# Recognition of a periplasmic copper-binding protein by an antibody Fv

The target is a periplasmic copper-binding protein from Pseudomonadota, or possibly one domain of it: MVKGEVKKIDEPAGKITMKHGPIKNLDMDEDGMTMVFRVQDPAMLKQVKVGDKVQFQAERATAGITVTKIEKQK

The starting binder is an antibody Fv: VH: QVQLVQSGAEVKKPGASVKVSCKAFGYGSTDRAIHWVRQAPGQGLEWVGWISRGGKQINYAQKFQGRVTMTRDTSISTAYMELSRLRSDDTAVYYCARPLEPDSNEYIWGQGTMVTVSS VL: DIQMTQSPSSVSASVGDRVTIACRASESIVNELNWYQQRPGKAPQLLIYAASNLDSGVPSRFSGSGSGTDFTLTINSLQPEDFATYYCQQVLLRSWTFGGGTKLEIK

This is the structural model for those sequences.
């Protein structure tokens, strides 16, 4: 699981923008990086809001880097 | 305070390549992402690309795809930008920039490197 | 790419005037907007980060406002040393984009 902060949500496009830590399975070594992610399931976008601290998993997919799991962090 | 010091001015012929260096000095000079930005004489600022702190992630602006290569050597705190197949409209000051801290919107800029491409 | 549209491209004003420069993003960048001042022959210098925070040493006559897509840089009581070009920059994404610049001329 990767730590993130939700910066922007685009429900119609199925996209979420997050500032995130390193993502080892994607060979991403930069900390504090902000990226646009696709979501695997649009329902994931209803579980979070802008400003939330989250933990998530992401994978490379044909259409782009895609969130496969996301949950709020306390 | 961290400073970014860039290599000196270069004069090149069309078709040549140029490699600009950007070295970090000073307290707190932990490796960070390096962005490259250029500015042609009398023009605005144009993002060229970036390289992550360990060099594992690299992205180039589409306009420079295939002509730019960004590398770094973390053992000497230095990043490089190489631009090949130079043409006259590549004449510009090239800047490197990095974040002050990992989560900061504040960026530290190098002094700039003038690259002149002329016949 | 997030496009940044800056206006006006130039402005002439007198010492003591209030000057306002606008920057619009093609999509929300939240508050991830920087403003730079660039004097001729010099590197850009940070004025404002995160839309509204003054960088260290920047005079209080400079202020930034806005969020989302619409942002404003304001100079209250223009001084002779404020003659420069001003750029906005989105830093939400690592693929930075800049406004086209606003050249401030003192008449």
């Amino acid at each position: 699981m990767v730590k993130g902060e939700v910066k922007k949500i685009d429900e119609p496009a199925g996209k979420i923008t997050m500032k995130h830590g390193p993502i080892k399975n994607l060979d991403m070594d930069e900390d504090g990086m902000t990226m646009v992610f696709r979501v695997q399931d649009p329902a994931m976008l209803k579980q979070v809001k802008v400003g939330d601290k989250v933990q998530f998993q992401a994978e490379r997919a044909t259409a782009g880097i895609t969130v496969t799991k996301i949950e709020k962090q306390k | 305070q961290v400073q970014l010091v860039q290599s000196g001015a270069e004069v090149k012929k069309p078709g040549a390549s140029v490699k600009v260096s950007c070295k970090a000095f000073g307290y707190g000079s932990t490796d960070r992402a390096i962005h490259w930005v250029r500015q042609a004489p009398g023009q605005g600022l144009e993002w060229v690309g970036w390289i992550s702190r360990g060099g594992k992630q690299i992205n180039y602006a589409q306009k420079f795809q295939g002509r730019v290569t960004m590398t770094r050597d973390t053992s000497i705190s230095t990043a490089y930008m190489e631009l090949s197949r130079l043409r006259s409209d590549d004449t510009a000051v090239y800047y490197c920039a990095r974040p002050l801290e990992p989560d900061s919107n504040e960026y530290i800029w190098g002094q700039g490197t003038m690259v002149t491409v002329s016949s | 790419d997030i496009q940044m549209t800056q206006s006006p491209s130039s402005v002439s004003a007198s010492v003591g005037d209030r000057v306002t420069i606008a920057c619009r993003a093609s999509e929300s960048i939240v508050n991830e907007l920087n403003w730079y001042q660039q004097r001729p022959g010099k590197a850009p210098q940070l004025l404002i980060y995160a839309a509204s925070n003054l960088d260290s040493g920047v005079p209080s006559r400079f202020s930034g406002s806005g969020s989302g897509t619409d942002f404003t840089l304001t100079i209250n009581s223009l001084q002779p040393e404020d003659f420069a070009t001003y750029y906005c920059q989105q830093v939400l994404l690592r693929s930075w984009t800049f406004g086209g610049g606003t050249k401030l001329e003192i008449k």

Numbering runs sequentially along each chain. Binder residues are marked VH or VL, and unmarked residues belong to the target. Any gain, loss or retention of binding described here is computed rather than measured, as are all structures.

The site combines an acidic loop, Asp27 to Asp31, with strands bearing lysines, threonines and Met33. In the starting model, CDR-H2 meets the loop with hydrogen bonds and a salt bridge, while CDR-H3 reaches Lys19. On the strands, VL Glu27 and VL Glu32 pair with Lys8 and Lys7 respectively, and CDR-L3 rests against Thr17, Met33 and Thr34. Each variant is made from, and compared with, the best design so far, called the template.

(1) Arginine in place of VH Lys56, together with leucine in place of VH Gln57, is predicted to impair binding. In the template, the lysine forms a salt bridge with Asp27, and the glutamine lies against Met28 while hydrogen bonding to the backbone of Asp29 and Glu30. The variant cannot be placed reliably on the target. Leucine's lack of a polar side chain is a plausible cause, but the two mutations are not separated.

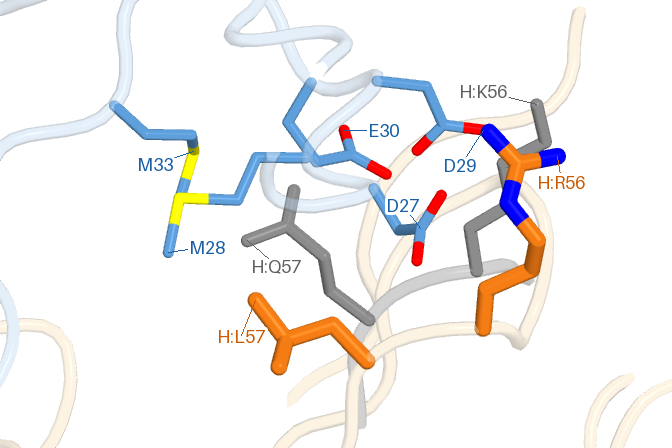
Arginine in place of VH Lys56 and leucine in place of VH Gln57, with old side chains gray, new ones orange, and target Asp27 to Glu30 and Met33 blue. The close-ups each come from a single predicted structure, whose polar contacts are dashed; the text goes by what most predictions agree on, which may be fewer bonds.

(2) With arginine in place of VH Ser52, the Fv is far less likely to bind, by the model. The serine hydrogen bonds to Asp29, whereas the variant yields no dependable structure. Although a positive charge might seem suited to an acidic loop, there is probably too little room here for so long a side chain.

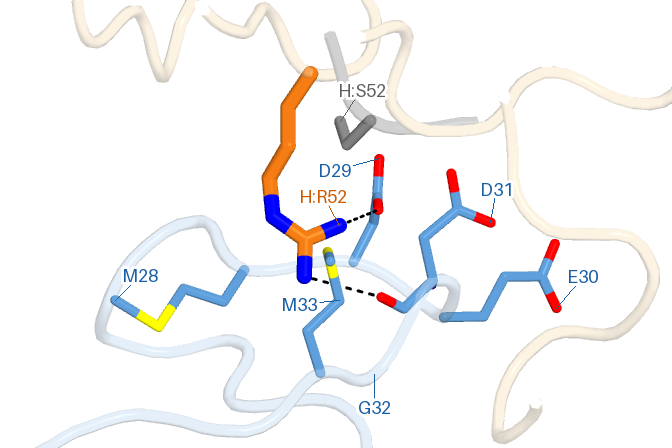
Arginine in place of VH Ser52, beside target residues Met28 to Met33.

(3) Leucine in place of VH Gly54 is expected to make little difference. The backbone hydrogen bond to Asp29 persists, and the leucine adds contact with the same residue. A main-chain bond can survive a change of side chain, and the extra packing seems to offer little. The template keeps glycine.

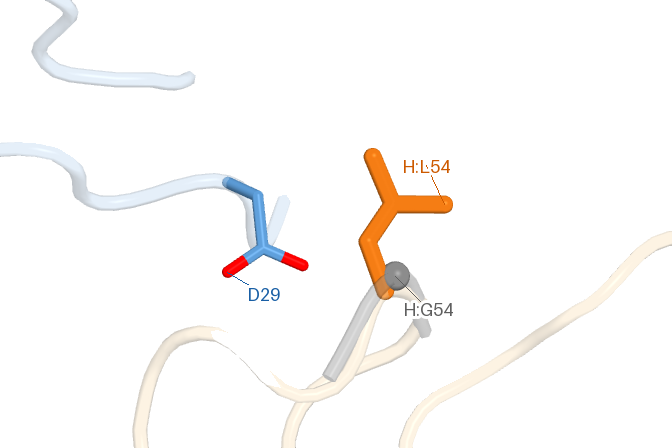
Leucine in place of VH Gly54, next to target Asp29.

(4) Valine in place of VL Leu92 is predicted to impair binding severely. The leucine sits against Thr17 and Thr34, and no trustworthy arrangement emerges for the variant. Valine is also hydrophobic, but being shorter and branched closer to the backbone, it may fail to reach the threonines.

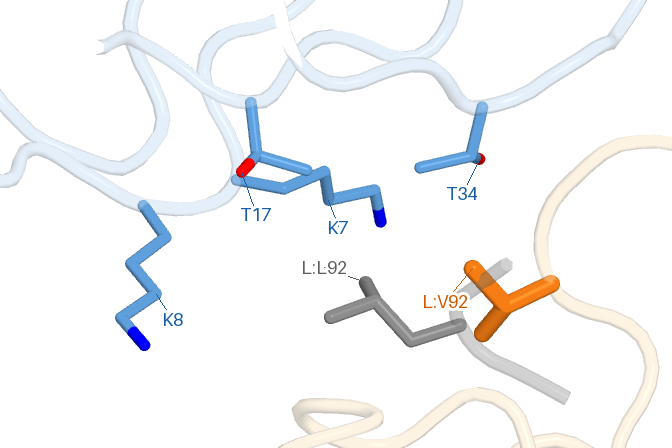
Valine in place of VL Leu92, with target Lys7, Lys8, Thr17 and Thr34.

(5) Phenylalanine in place of VH Trp50 leaves predicted binding about the same. Tryptophan touches both Glu30 and Met33, while the smaller ring retains only Met33. An aromatic face against the methionine thus appears sufficient, though tryptophan stays in the template.

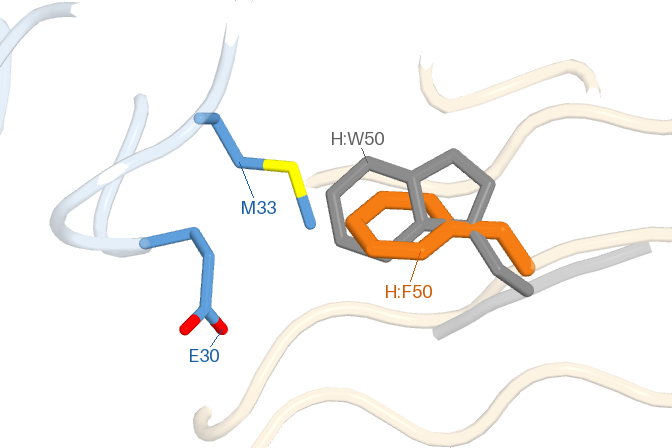
Phenylalanine in place of VH Trp50, near target Glu30 and Met33.

(6) Aspartate in place of VH Ala33 is expected to hurt greatly. The alanine lies against Glu30. The variant's own contacts are uncertain, but a carboxylate here would probably crowd and repel that glutamate.

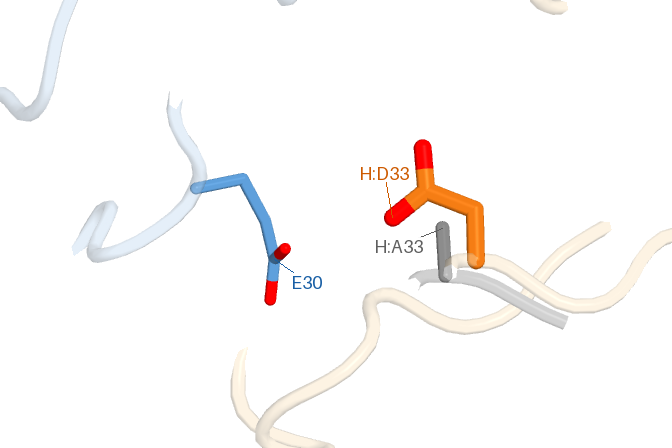
Aspartate in place of VH Ala33, beside target Glu30.

(7) By the model, lysine in place of VH Gln57 makes binding much less likely. The glutamine contacts Met28 and the backbone of Asp29 and Glu30; with lysine, the complex has no well-defined geometry. An amide can both donate and accept hydrogen bonds, which neither lysine nor the earlier leucine can match. That fit to the backbone seems to count for more than charge.

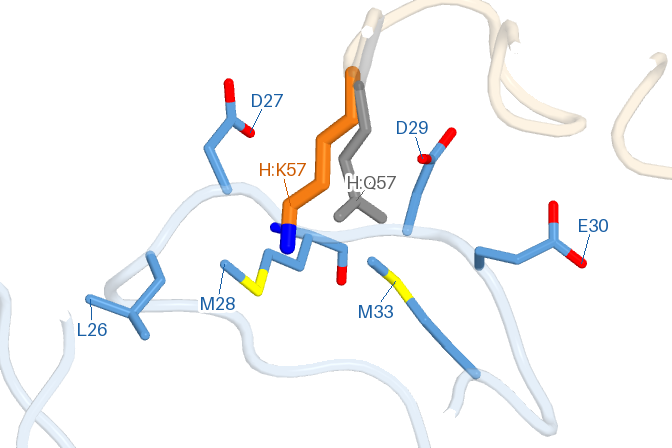
Lysine in place of VH Gln57, laid onto the template's pose, with target Leu26 to Glu30 and Met33.

(8) Glycine in place of VH Ala33, combined with tyrosine in place of VH Asp103, is predicted to improve binding. The glycine exchanges alanine's packing against Glu30 for a backbone hydrogen bond to it. The tyrosine preserves aspartate's backbone bond to Lys19, lies against Lys19, His20, Asp31 and Gly32, and hydrogen bonds to Asp31 and the backbone of Gly21. It also removes a negative charge near the acidic loop. Either mutation or both could account for the gain, and both enter the template.

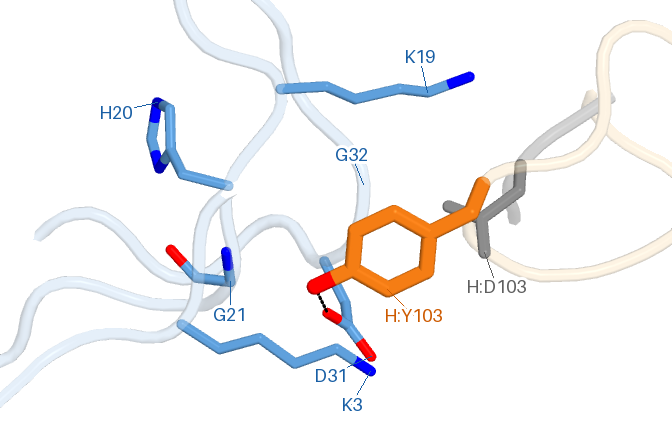
Tyrosine in place of VH Asp103, among target Lys19, His20, Gly21, Asp31 and Gly32.

(9) Tyrosine in place of VH Lys56 is expected to hurt. The lysine touches Asp27 and Asp29 and forms a salt bridge with the former. Tyrosine keeps only the Asp29 contact, which suggests that the charge pair matters.

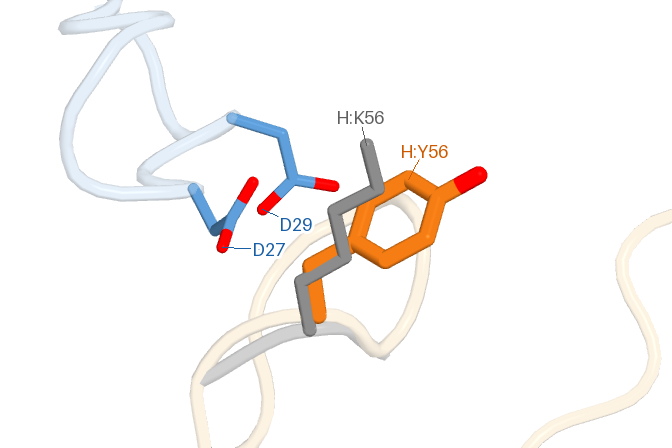
Tyrosine in place of VH Lys56, with target Asp27 and Asp29.

(10) A variant with phenylalanine in place of VH Lys56 is also less likely to bind, by the model. Again the ring meets Asp29 and the bridge to Asp27 disappears. Nearby, VH Arg53 trades its packing against Asp29 for a hydrogen bond to that residue's backbone. Since the ring fares poorly with or without a hydroxyl, the missing charge is the likely common cause.

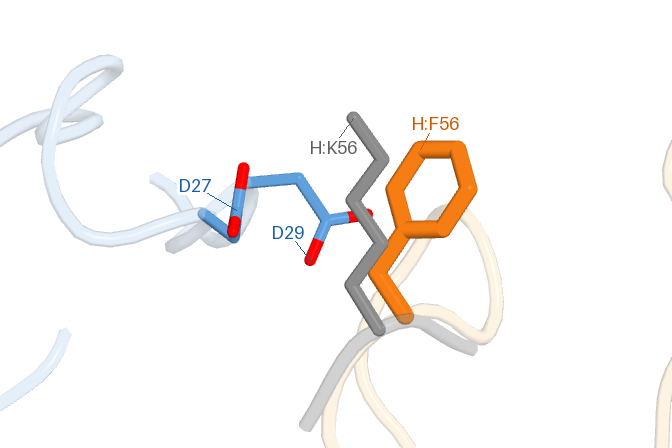
Phenylalanine in place of VH Lys56, with target Asp27 and Asp29.

(11) Tyrosine in place of VL Leu93 is predicted to improve binding greatly. The leucine has no consistent contact with the target, whereas the tyrosine lies across Thr17, Thr34 and Val36. These β-branched strand residues present methyl groups that probably make a good bed for a broad ring. The mutation is carried forward.

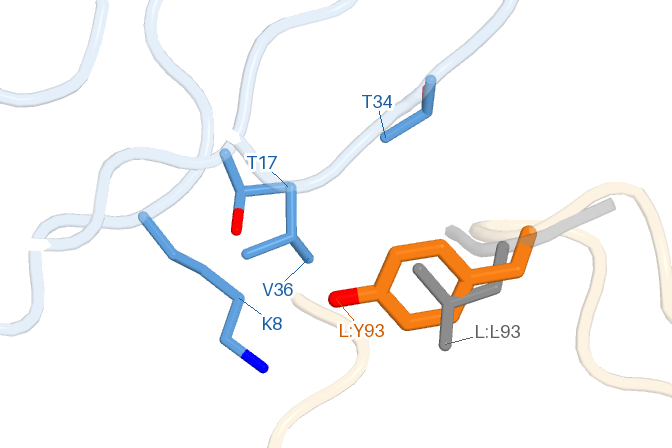
Tyrosine in place of VL Leu93, with target Lys8, Thr17, Thr34 and Val36.

(12) Methionine in place of VH Gly33, along with threonine in place of VH Pro102, is expected to hurt badly. The new methionine keeps the backbone bond to Glu30 and presses against target Glu30 and Met33. The threonine rests on Asp31, which proline only grazes. Meanwhile, Glu30 gains contact with VH Ser52 and loses it with VH Trp50. These contacts do not explain so large a decline; crowding by methionine and loss of proline's rigidity are both possible.

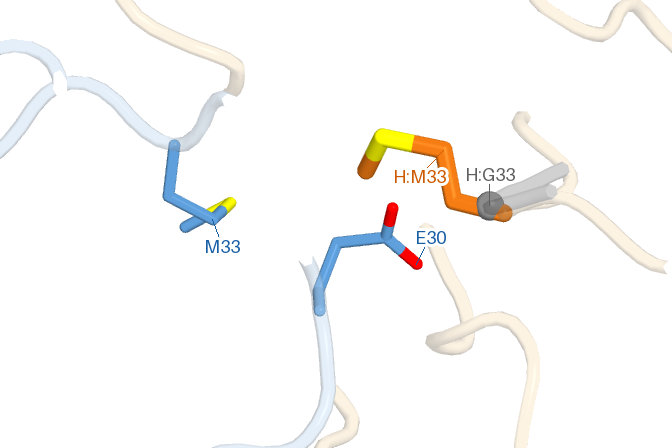
Methionine in place of VH Gly33, beside target Glu30 and Met33.

(13) With arginine in place of VH Gln57 and histidine in place of VH Tyr103, binding is far less likely, by the model. The template's glutamine bonds to the loop backbone, and its tyrosine engages Lys19, Asp31 and Gly32. The variant's placement is too uncertain to show what survives. The result resembles that for lysine at VH position 57, although the histidine may share the responsibility.

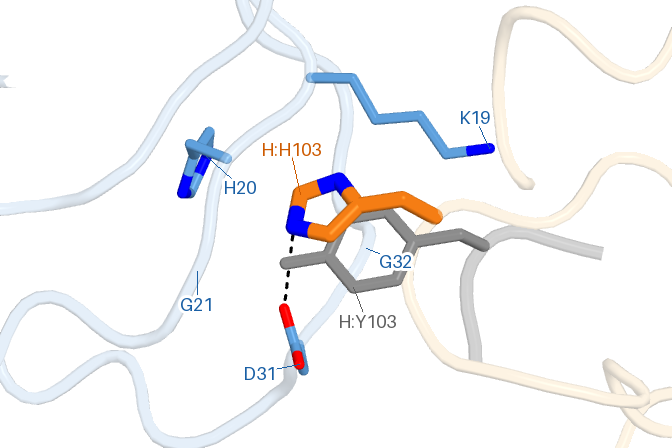
Histidine in place of VH Tyr103, with target Lys19 to Gly21, Asp31 and Gly32.

(14) Arginine in place of VH Lys56, paired with leucine in place of VH Tyr103, is predicted to impair binding sharply. Arginine maintains the Asp27 salt bridge and the Asp29 contact, but no longer packs against Asp27. Leucine retains the backbone bond to Lys19 and touches Lys19 and Gly32, yet loses both packing and hydrogen bonding with Asp31. That loss is a reasonable explanation, but arginine is never tested alone at this position and may contribute.

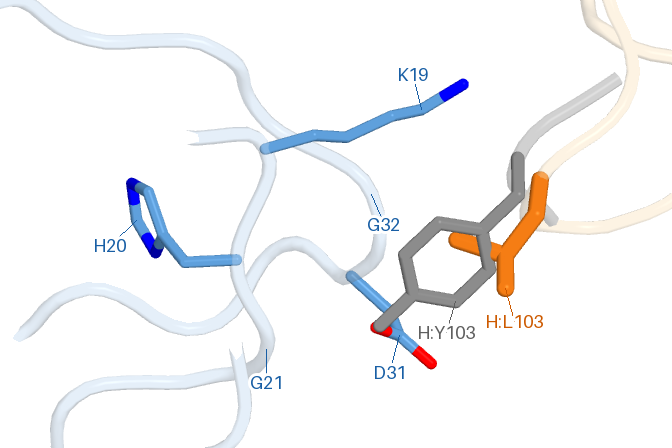
Leucine in place of VH Tyr103, with target Lys19 to Gly21, Asp31 and Gly32.

(15) Asparagine in place of VL Ser95 is expected to help. Neither residue makes lasting contact with the target, so the contacts offer no explanation; an effect on the shape of CDR-L3 is conceivable. The mutation joins the template.

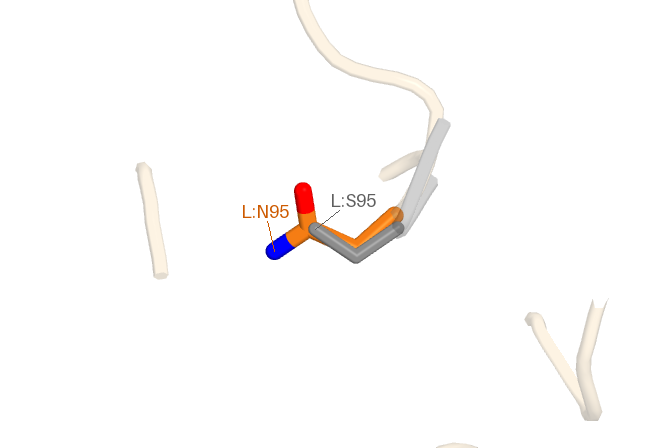
Asparagine in place of VL Ser95, with no target residue near enough to be drawn.

The best design overall is variant 15, which differs from the start by VH Gly33, VH Tyr103, VL Tyr93 and VL Asn95. By the model, it is far more likely to bind than the starting Fv, and its interface is predicted with confidence.

Its sequence is: VH: QVQLVQSGAEVKKPGASVKVSCKAFGYGSTDRGIHWVRQAPGQGLEWVGWISRGGKQINYAQKFQGRVTMTRDTSISTAYMELSRLRSDDTAVYYCARPLEPYSNEYIWGQGTMVTVSS VL: DIQMTQSPSSVSASVGDRVTIACRASESIVNELNWYQQRPGKAPQLLIYAASNLDSGVPSRFSGSGSGTDFTLTINSLQPEDFATYYCQQVLYRNWTFGGGTKLEIK

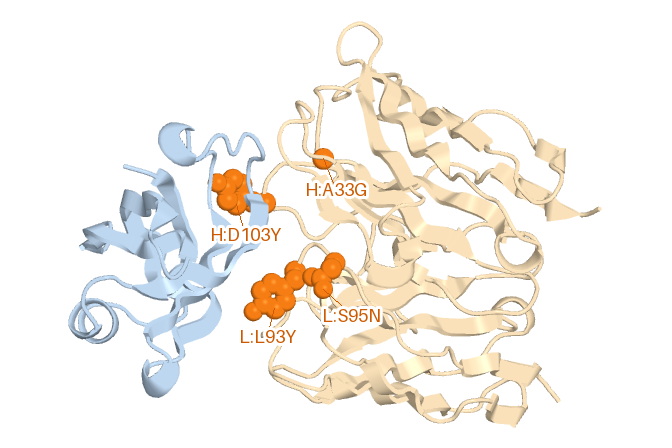
The final complex, with the target pale blue, the binder pale orange, and side chains that differ from the start as orange spheres.

At the acidic loop, the predictions favor closely fitted polar groups: a small hydroxyl at VH Ser52 for Asp29, a positive charge at VH Lys56 for Asp27, and an amide at VH Gln57 for the backbone. They also favor VH Gly33 and VH Tyr103 as a pair, the glycine bonding to Glu30 and the tyrosine spanning Lys19 and Asp31. VH position 50 accepts tryptophan or phenylalanine against Met33, and VH position 54 tolerates leucine.

On the strands, the preferred surface has VL Leu92 and the aromatic VL Tyr93 covering the patch formed by Thr17, Thr34 and Val36, with VL Asn95 apparently helping indirectly. The VL glutamates facing Lys7 and Lys8 keep their salt bridges, though their importance is untested.

The predictions argue against adding positive charge at VH position 52 or 57 merely because the loop is acidic. They likewise disfavor an acid at VH position 33, an aromatic ring at VH position 56, and shortening VL Leu92 to valine. Bulk at VH position 33 and replacement of VH Pro102 or VH Tyr103 also call for caution, although that evidence comes only from paired mutations.